# Single replacements in an antibody Fv designed against YgiN

The target was the quinol monooxygenase YgiN from Pseudomonadota.

Target sequence: MILVTGSILARADCFDEVLRSCIEHVERSRQEPGCISHDVHVDCQNPMRLFFFEQWADEAALRTHFAVEGSKAFVKSLKGRIVETSGTKIYRTEEIAR

Starting Fv (heavy chain H: and light chain L:, each numbered sequentially; target residues carry no prefix): VH: QVQLVQSGAEVKKTGSSVKVSCKASGYTFTENIMHWVRQAPGQALEWMGHFEYGESSPKYNDKFKGRVTLTVDRSMSTAYMELSSLRSEDTAMYYCKTYTGGVDYWGQGTMVTVSS VL: DIVMTQSPDSLAVSLGERATINCKSSQSLFLLFLFIDMLTWYQQKPGQPPKLLIYWADSRASGVPDRFSGSGSGTDFTLTISSLQAEDVAVYYCQNTLNFPRTFGQGTKVEIK

Computed backbone of the complex, before any changes:
């Protein structure tokens, strides 16, 4: 399983548009083959920062995700609207059974 | 219109501290990041750190090893950069910068000269 | 830390000619999360703060003339000025914007030949 975390800091004057794009992107992504989860959250300490938490079956599923037209459109919609990213973390992970 | 106005030039002795201010206007101070960048005369730009508004912990360039402190005063819309244990190598132009409204804004710079 | 290395350190180009500046990073600047390269270019004229030219390796900032273009991916990036103008005399910097610290290249000075 592949775990992905990342965040974007949106420009305040276009935050609503960025948020809508993020929500549409995560909802669409949840229906893709190999997507286990794809979520976006507002950072409670900086409401302009959007945090992504994603789980993918394997690296191939993640790569296919960025080739989807919806994903390309999402990235294009962010041009000029992102102030900063805090970096991306990608992990090979295994859930500990409970 | 966004404007970043920095405090005036400073001359300091080795071993002392300097605190540079950056007053923002026309900018929603609590919704963005303030970066600090320095440039020694004739040298490249060097990123010192940033303060993201709403966070209690700034990010720093480890090269400064705890000598840099970034703070904000929300009531005054002012960011501060304090550099302690000054060395002659800290002689530089110090800039604050932010990105907002689709534009990259820089302060005018604050020259800090460190002499023994 | 990601080391940013520019080449050449300086170049002289005739007015109207192409100027090419290279930037190499010690690690990939590719952001898989968004499928973009986190490389930024700045222009700095004497006595002025830097000015944003290019972000995401190839996207021009607002108000930047079409003669400026960015290209490359991974670890190898290029800033091109297709037809050098007198006002383009400056020092140009690339910057890692993928992770911390946000390191700069050493700069490339562009002059008129």
């Amino acid at each position: 399983m592949i775990l992905v975390t990342g965040s974007i800091l949106a420009r305040a004057d276009c935050f609503d548009e960025v948020l809508r794009s993020c929500i549409e992107h995560v909802e669409r992504s949840r229906q893709e083959p190999g997507c286990i989860s794809h979520d976006v959250h507002v950072d409670c300490q900086n409401p302009m920062r959007l945090f992504f938490f994603e789980q993918w079956a394997d690296e191939a599923a993640l790569r296919t995700h960025f080739a989807v037209e919806g994903s390309k459109a999402f990235v294009k919609s962010l041009k000029g609207r992102i102030v900063e990213t805090s970096g991306t973390k990608i992990y090979r992970t295994e859930e500990i059974a409970r | 219109q966004v404007q970043l106005v920095q405090s005036g030039a400073e001359v300091k002795k080795t071993g002392s501290s300097v605190k540079v201010s950056c007053k923002a206007s026309g900018y929603t101070f609590t919704e963005n990041i303030m970066h600090w960048v320095r440039q020694a005369p004739g040298q490249a730009l060097e990123w010192m750190g940033h303060f993201e508004y709403g966070e209690s912990s700034p990010k720093y360039n480890d090269k400064f090893k705890g000598r840099v402190t970034l703070t904000v005063d929300r009531s005054m819309s002012t960011a501060y950069m304090e550099l302690s244990s000054l060395r002659s190598e800290d002689t530089a132009m110090y800039y604050c910068k932010t990105y907002t409204g689709g534009v990259d804004y820089w302060g005018q710079g604050t020259m800090v000269t460190v002499s023994s | 830390d990601i080391v940013m290395t520019q080449s050449p350190d300086s170049l002289a180009v005739s007015l109207g000619e192409r100027a090419t500046i290279n930037c190499k990073s010690s690690q990939s600047l590719f952001l898989l999360f968004l499928f973009i390269d986190m490389l930024t270019w700045y222009q700095q004229k004497p006595g002025q703060p830097p000015k944003l030219l290019i972000y995401w390796a190839d996207s021009r900032a607002s108000g930047v003339p079409d003669r400026f273009s960015g290209s490359g991916s991974g670890t190898d990036f290029t800033l091109t000025i297709s037809s050098l103008q007198a006002e383009d005399v400056a020092v140009y910097y690339c910057q890692n914007t993928l992770n911390f610290p946000r390191t700069f290249g050493q700069g490339t000075k562009v002059e008129i030949k």

All structures and binding outcomes described here were predicted from modelled interfaces, and none was measured.

## L:F35Q

Taken alone, the L:F35Q mutant was predicted to bind the target more tightly than the parent sequence, here the starting design. L:Phe35, in CDR-L1, had packed against Phe66 in a target helix, and L:Gln35 kept this contact, so the contacts did not explain the gain. One possibility was that glutamine supplied enough nonpolar surface for Phe66 while its amide suited the surrounding solvent better than a phenyl ring did. The mutant became the parent sequence.

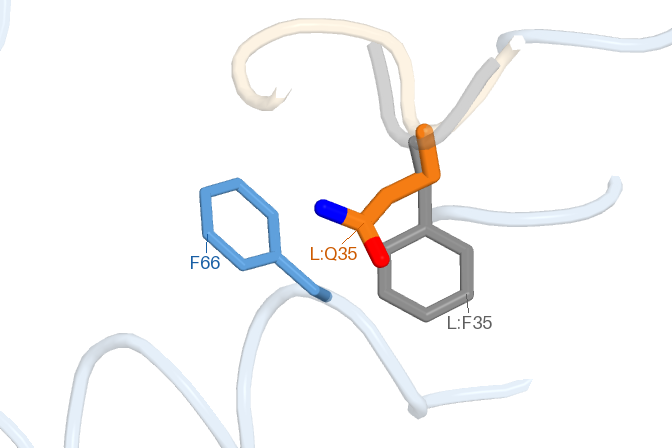
L:F35Q beside Phe66, with the old side chain in gray, the new one in orange and target residues in blue. Dashes in these pictures mark polar contacts in a single prediction; the text follows the consensus of the predictions, so the two can differ.

## H:E52L

When H:E52L was assessed, its predicted binding was on par with that of the parent sequence. H:Glu52, in CDR-H2, had formed a hydrogen bond to Asn46 and a salt bridge with Arg49, but also lay near the like-charged Glu84. Leucine gave up these interactions and packed on Leu9. H:Glu55 took over the salt bridge, while H:Ile33 lost its packing on Leu9 and Glu84. The gains and losses may have cancelled, and H:Glu52 was retained.

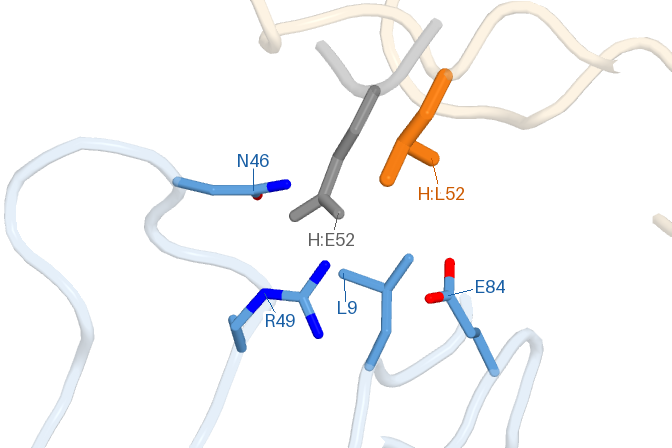
H:E52L with Leu9, Asn46, Arg49 and Glu84.

## L:F100W

The L:F100W replacement was computed to be neutral for binding. L:Phe100, in CDR-L3, had only grazed Glu84, whereas the larger indole packed against it. Aromatic surface laid against a charged side chain probably offered little hydrophobic benefit, and the replacement was not adopted.

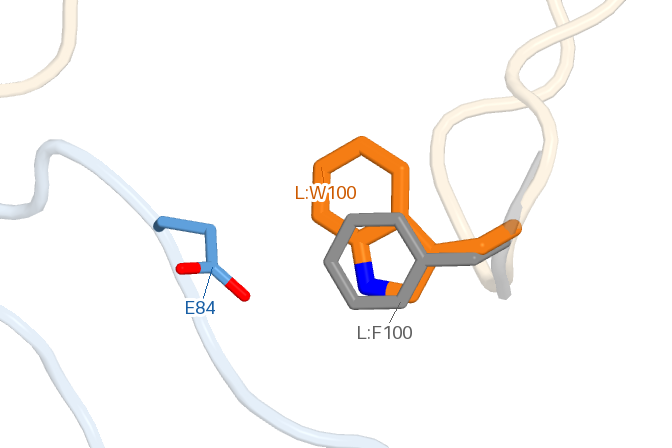
L:F100W beside Glu84.

## L:L34W

Mutant L:L34W behaved in the model as a compromised binder relative to the parent sequence. L:Leu34, in CDR-L1, had packed on the helical residues Val75 and Leu78. Tryptophan kept these contacts, reached Ile8, Phe52 and Phe74, and both packed on and hydrogen-bonded to Thr85. Its neighbor L:Phe33 gained contacts with Val4 and Thr5, but H:Tyr99 lost its hydrogen bond to the Gly80 backbone. These changes suggested that the ring was accommodated only by disturbing the fit elsewhere, so that broader contact did not make a better interface. Leucine was kept.

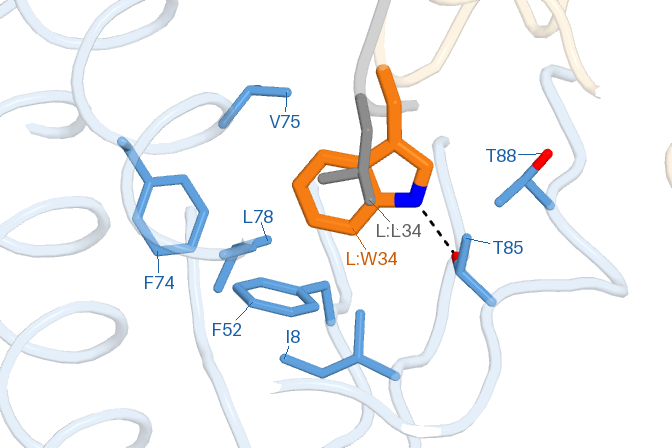
L:L34W among Ile8, Phe52, Phe74, Val75, Leu78 and Thr85.

## H:N32Y

Judged against the parent sequence, the predicted hold of H:N32Y on the target was neither firmer nor looser. H:Asn32, in CDR-H1, had made only marginal contact with Leu9, and tyrosine found no stable partner on the target. H:Tyr99 lost its contacts with Arg11 and the Gly80 backbone, while L:Tyr55 gained packing on Lys79. The position appeared to contribute little directly, and the parent sequence was unchanged.

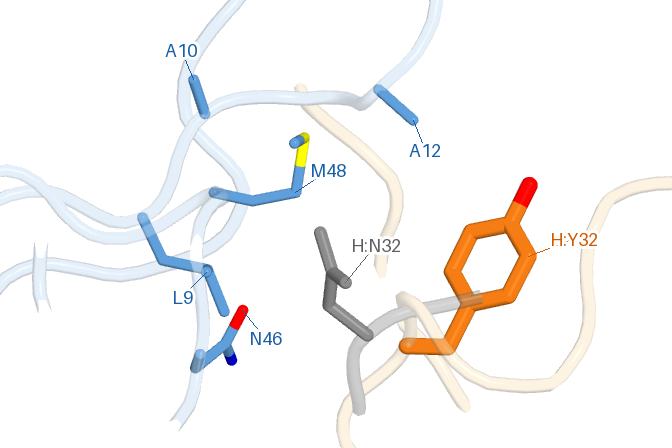
H:N32Y near Leu9, Ala12, Asn46 and Met48.

## H:G101K

On its own, H:G101K was expected to bind about as tightly as the parent sequence. H:Gly101, in CDR-H3, had lain at the fringe of the loop residues Arg11 and Asp13, and lysine likewise only brushed them. No salt bridge to Asp13 appeared, perhaps because the nearby positive charge of Arg11 offset the attraction. Glycine was retained.

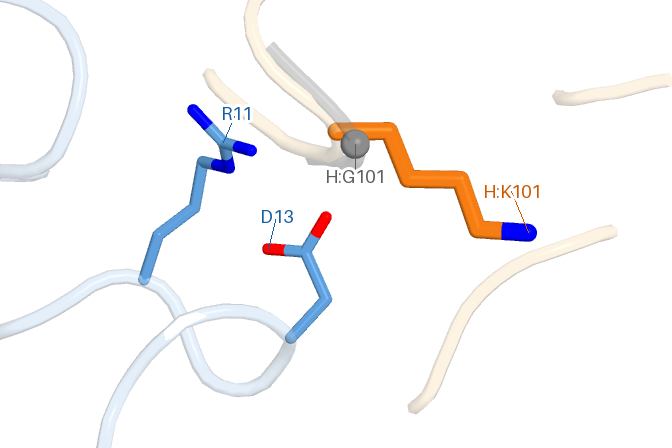
H:G101K near Arg11 and Asp13.

## L:L31H

For L:L31H, modelled binding was weaker than that of the parent sequence. L:Leu31, in CDR-L1, had packed against Thr85, Gly87 and Thr88. Histidine instead formed hydrogen bonds to both threonines and to the Ser86 backbone, but L:Phe33 lost contact with Gly6, and L:Leu34 with Val75 and Leu78. The new bonds seemed to come at the expense of the loop's hydrophobic seating, a poor exchange given that the same polar groups could already bond to water. The mutant was discarded.

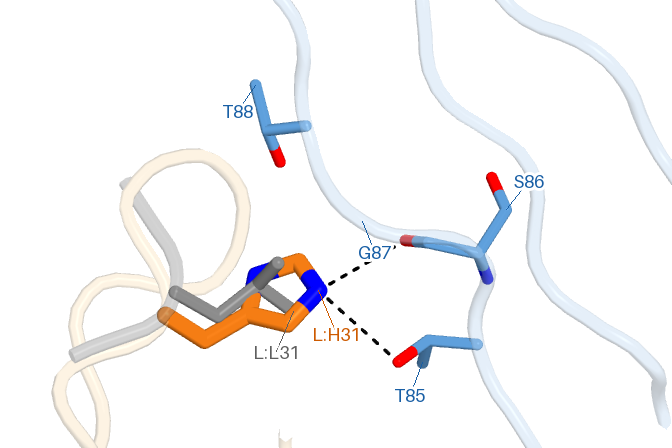
L:L31H with Thr85, Ser86, Gly87 and Thr88.

## L:N99Q

The predicted effect of L:N99Q on binding was neutral. Neither asparagine nor glutamine made a persistent target contact from this CDR-L3 position. Extending the amide by a methylene group apparently brought nothing within reach, and L:Asn99 was kept.

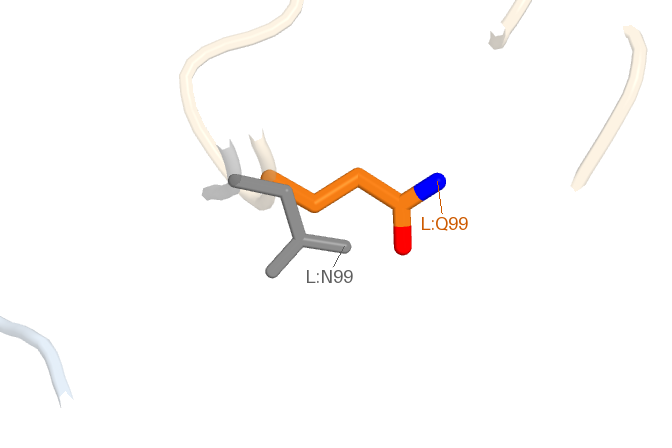
L:N99Q, with no target residue close enough to be drawn.

## L:Q35N

Mutant L:Q35N was modelled as a poorer binder than the parent sequence. L:Gln35 had packed on Phe66, which the shorter asparagine scarcely reached. Because both residues carry an amide, polarity alone was unlikely to account for the benefit of glutamine. Taken with the original phenylalanine, the result suggested a preference for a side chain that was both polar and long enough to lie against Phe66. Glutamine remained in place.

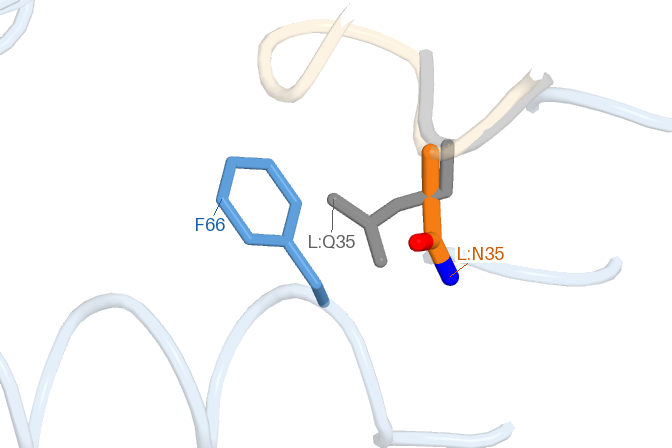
L:Q35N beside Phe66.

## H:N32S

Compared with the parent sequence, H:N32S had an essentially unchanged predicted hold on the target. A glancing contact of asparagine with Leu9 was exchanged for an equally faint one of serine with Val83. Both a smaller and a much larger residue had now been tolerated here, consistent with a peripheral role. The replacement was not carried forward.

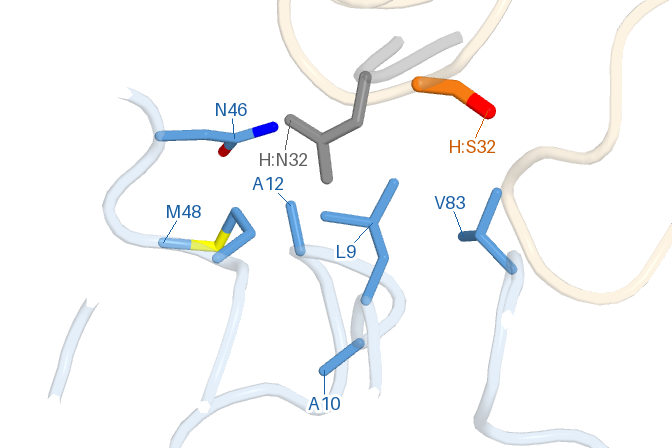
H:N32S near Leu9, Asn46, Met48 and Val83.

## L:L34Y

Taken alone, L:L34Y was predicted to bind far less tightly than the parent sequence. Leucine had rested on Val75 and Leu78, but the tyrosine mutant yielded no reliable bound arrangement, so its contacts could not be interpreted. A rigid ring ending in a hydroxyl may have been ill suited to this largely nonpolar site. Size alone was not the explanation, since the larger tryptophan had been less damaging. L:Leu34 was retained.

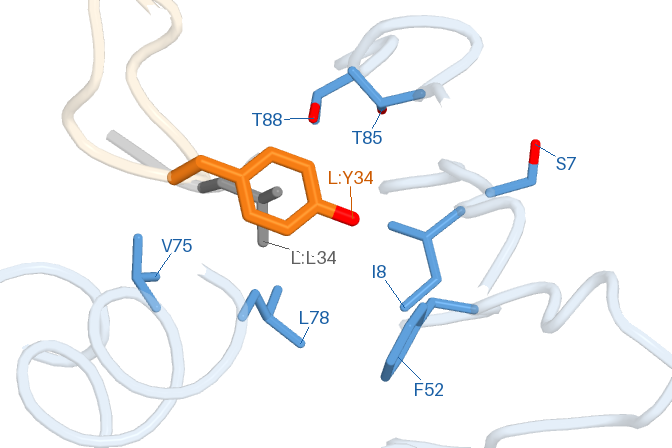
L:L34Y with Ile8, Phe52, Val75, Leu78 and Thr85.

## L:F33W

The computed binding of L:F33W was stronger than that of the parent sequence. L:Phe33, in CDR-L1, had packed on Gly6, Phe52 and Thr88, with a hydrogen bond from its backbone to Thr88. Tryptophan no longer showed that bond, but kept the packing, extended it to Ser7 and Ile8, and formed a hydrogen bond to Glu54. In addition, H:Asn32 packed on Val83 and L:Met38 on Thr85.

The absence of a side chain at Gly6 plausibly left room for a broad ring on the face of the target's strands, with Glu54 placed to accept a bond from the indole NH. The mutant, which also carried L:F35Q, became the parent sequence.

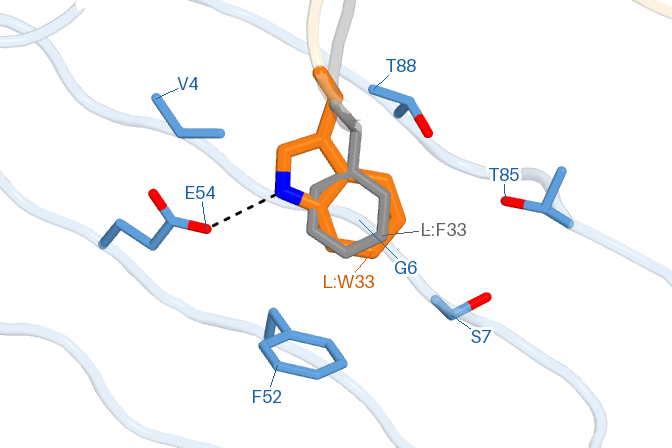
L:F33W with Gly6, Ser7, Phe52, Glu54 and Thr88.

## L:L34P

The L:L34P replacement was predicted to be strongly destabilizing for binding. Proline kept the contact of leucine with Val75 but lost that with Leu78. L:Trp33 left Gly6 and Ser7 and met Phe66 and Ser71, while L:Leu31 exchanged Thr88 for Gly87. Proline restricts the backbone and lacks an amide hydrogen, so it probably reshaped CDR-L1 as well as underfilling the site. As with the aromatic replacements, leucine was preferred and was kept.

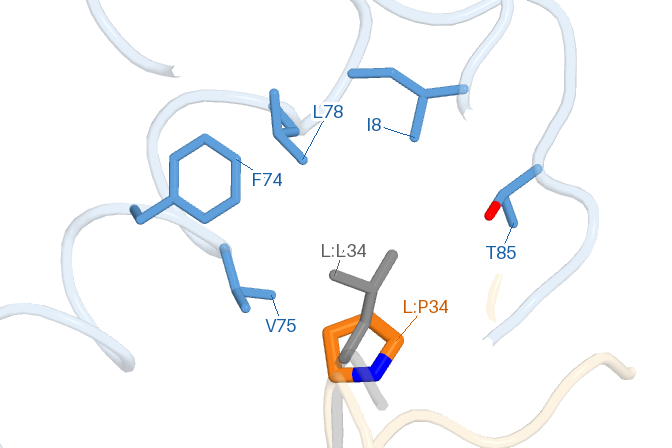
L:L34P with Ile8, Phe74, Val75, Leu78 and Thr85.

## H:Y53T

Mutant H:Y53T behaved in the prediction as a binder equivalent to the parent sequence. H:Tyr53, in CDR-H2, had only skimmed Gln45 and Asn46, and threonine made no lasting contact. H:Glu52 lost its hydrogen bond to Asn46, but H:Glu55 formed one and packed against the same residue. As in H:E52L, the neighboring glutamate appeared able to compensate. Tyrosine was retained.

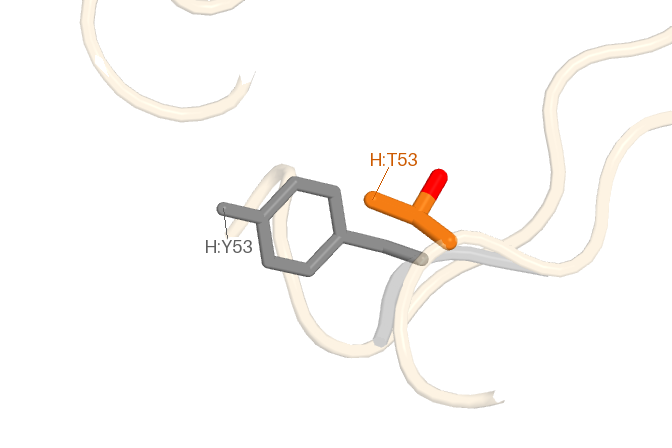
H:Y53T, with no target residue near enough to be shown.

## L:Y55R

Relative to the parent sequence, the modelled hold of L:Y55R was neither tighter nor looser. The framework residue L:Tyr55 had packed on Lys79 and hydrogen-bonded to the Gly80 backbone. Arginine bonded instead to the backbone of Ile82 and Val83, and L:Ser59 lost its hydrogen bond to Lys79. One set of polar contacts seemed to serve about as well as the other, and the replacement was not adopted.

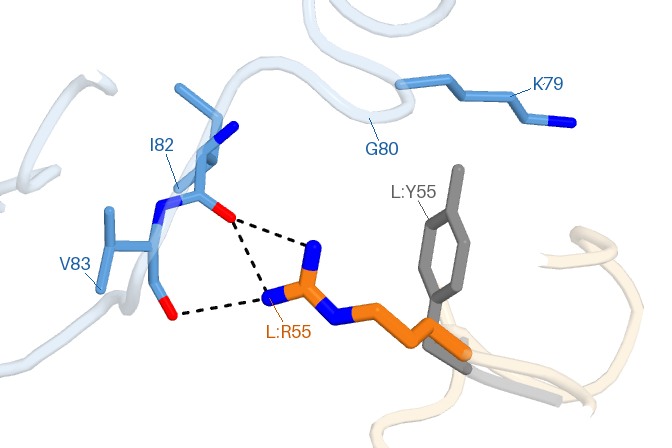
L:Y55R with Lys79, Gly80, Ile82 and Val83.

## H:Y99D

By itself, H:Y99D was predicted to bind about as well as the parent sequence. H:Tyr99, in CDR-H3, had packed on Arg11 and Val83 and hydrogen-bonded to the Gly80 backbone. Aspartate kept only a slight contact with Val83, and packing was also lost between H:Glu31 and Met48 and between H:Asn32 and Val83. The contacts did not explain why these losses were tolerated, although this part of the interface may have contributed little. H:Tyr99 stayed in the parent sequence.

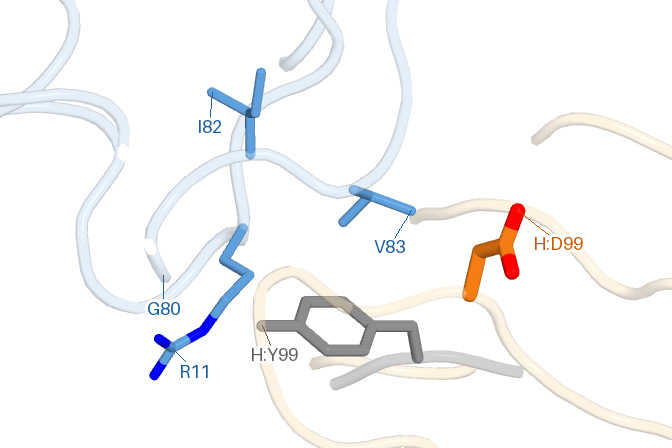
H:Y99D with Arg11, Gly80, Ile82 and Val83.

## L:Y55Q

When L:Y55Q was evaluated, its computed binding was comparable to that of the parent sequence. Glutamine lost the contacts of tyrosine with Lys79 and Gly80 and formed no stable substitutes, and the bond from L:Ser59 to Lys79 again disappeared. Together with L:Y55R, this suggested that the contacts with this target loop were largely dispensable, rather than that arginine had needed to replace them. Tyrosine was kept.

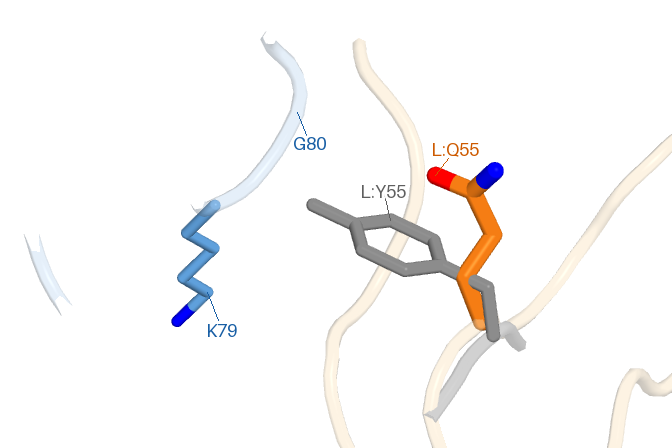
L:Y55Q near Lys79 and Gly80.

## H:G101Y

The H:G101Y replacement was predicted to be neutral for binding. Where glycine had lightly touched Arg11 and Asp13, tyrosine packed against Asp13. As with L:F100W, placing a ring against an acidic residue brought no evident benefit, and neither lysine nor tyrosine had gained from this charged loop. The parent sequence was unchanged.

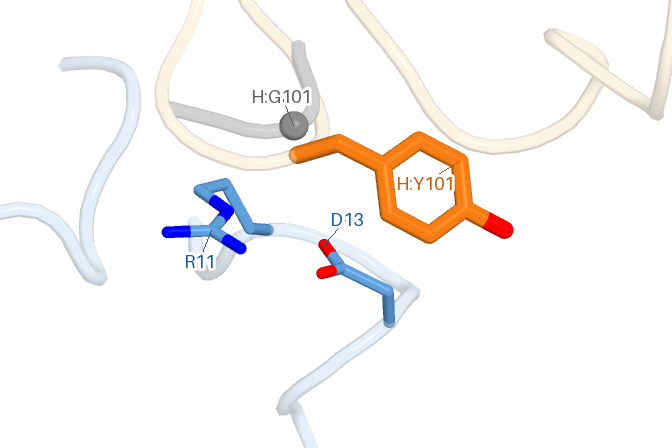
H:G101Y near Arg11 and Asp13.

## Final design and target preferences

The best design carried L:F35Q and L:F33W. It was predicted to bind far better than the starting design, and its interface was modelled with confidence.

Final Fv: VH: QVQLVQSGAEVKKTGSSVKVSCKASGYTFTENIMHWVRQAPGQALEWMGHFEYGESSPKYNDKFKGRVTLTVDRSMSTAYMELSSLRSEDTAMYYCKTYTGGVDYWGQGTMVTVSS VL: DIVMTQSPDSLAVSLGERATINCKSSQSLFLLWLQIDMLTWYQQKPGQPPKLLIYWADSRASGVPDRFSGSGSGTDFTLTISSLQAEDVAVYYCQNTLNFPRTFGQGTKVEIK

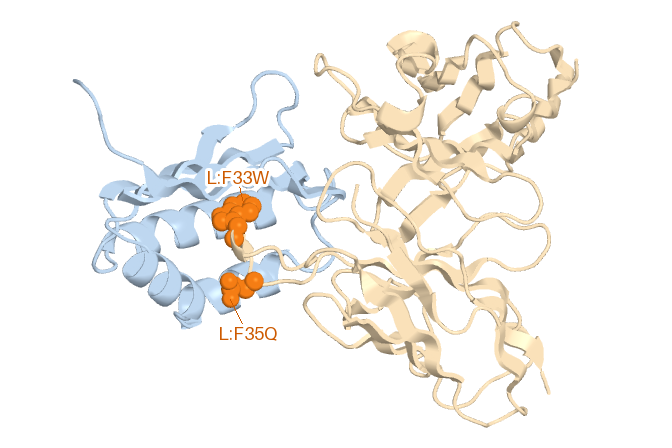
The final complex, with the target in pale blue, the binder in pale orange and the side chains that differ from the start as orange spheres.

Every replacement that altered predicted binding lay in CDR-L1, which contacted both the strands and the helices of the target. The predictions favored a broad aromatic hydrogen-bond donor at L:33, where tryptophan covered Gly6, Ile8 and Phe52 and bonded to Glu54. They favored a medium-sized aliphatic residue, leucine, at L:34 against Val75 and Leu78, and nonpolar packing by leucine at L:31 against Thr88. At L:35, a polar side chain long enough to reach Phe66, glutamine, was preferred. L:Leu32 on Phe66 and Ile90, L:Trp56 on Leu78 and Lys79, H:Glu31 on Ala12 and Met48, H:Ile33 on Leu9, Val83 and Glu84, and the salt bridge from L:Arg102 to Glu84 were also present, but these residues were never replaced.

The predictions disfavored aromatic residues or proline at L:34, histidine at L:31 and the shorter amide at L:35. The tested heavy-chain positions, L:55 and the tested CDR-L3 positions tolerated change without rewarding it. Overall, the models favored side chains that fitted the target's hydrophobic surface while keeping CDR-L1 seated, over additional contacts that displaced neighboring residues.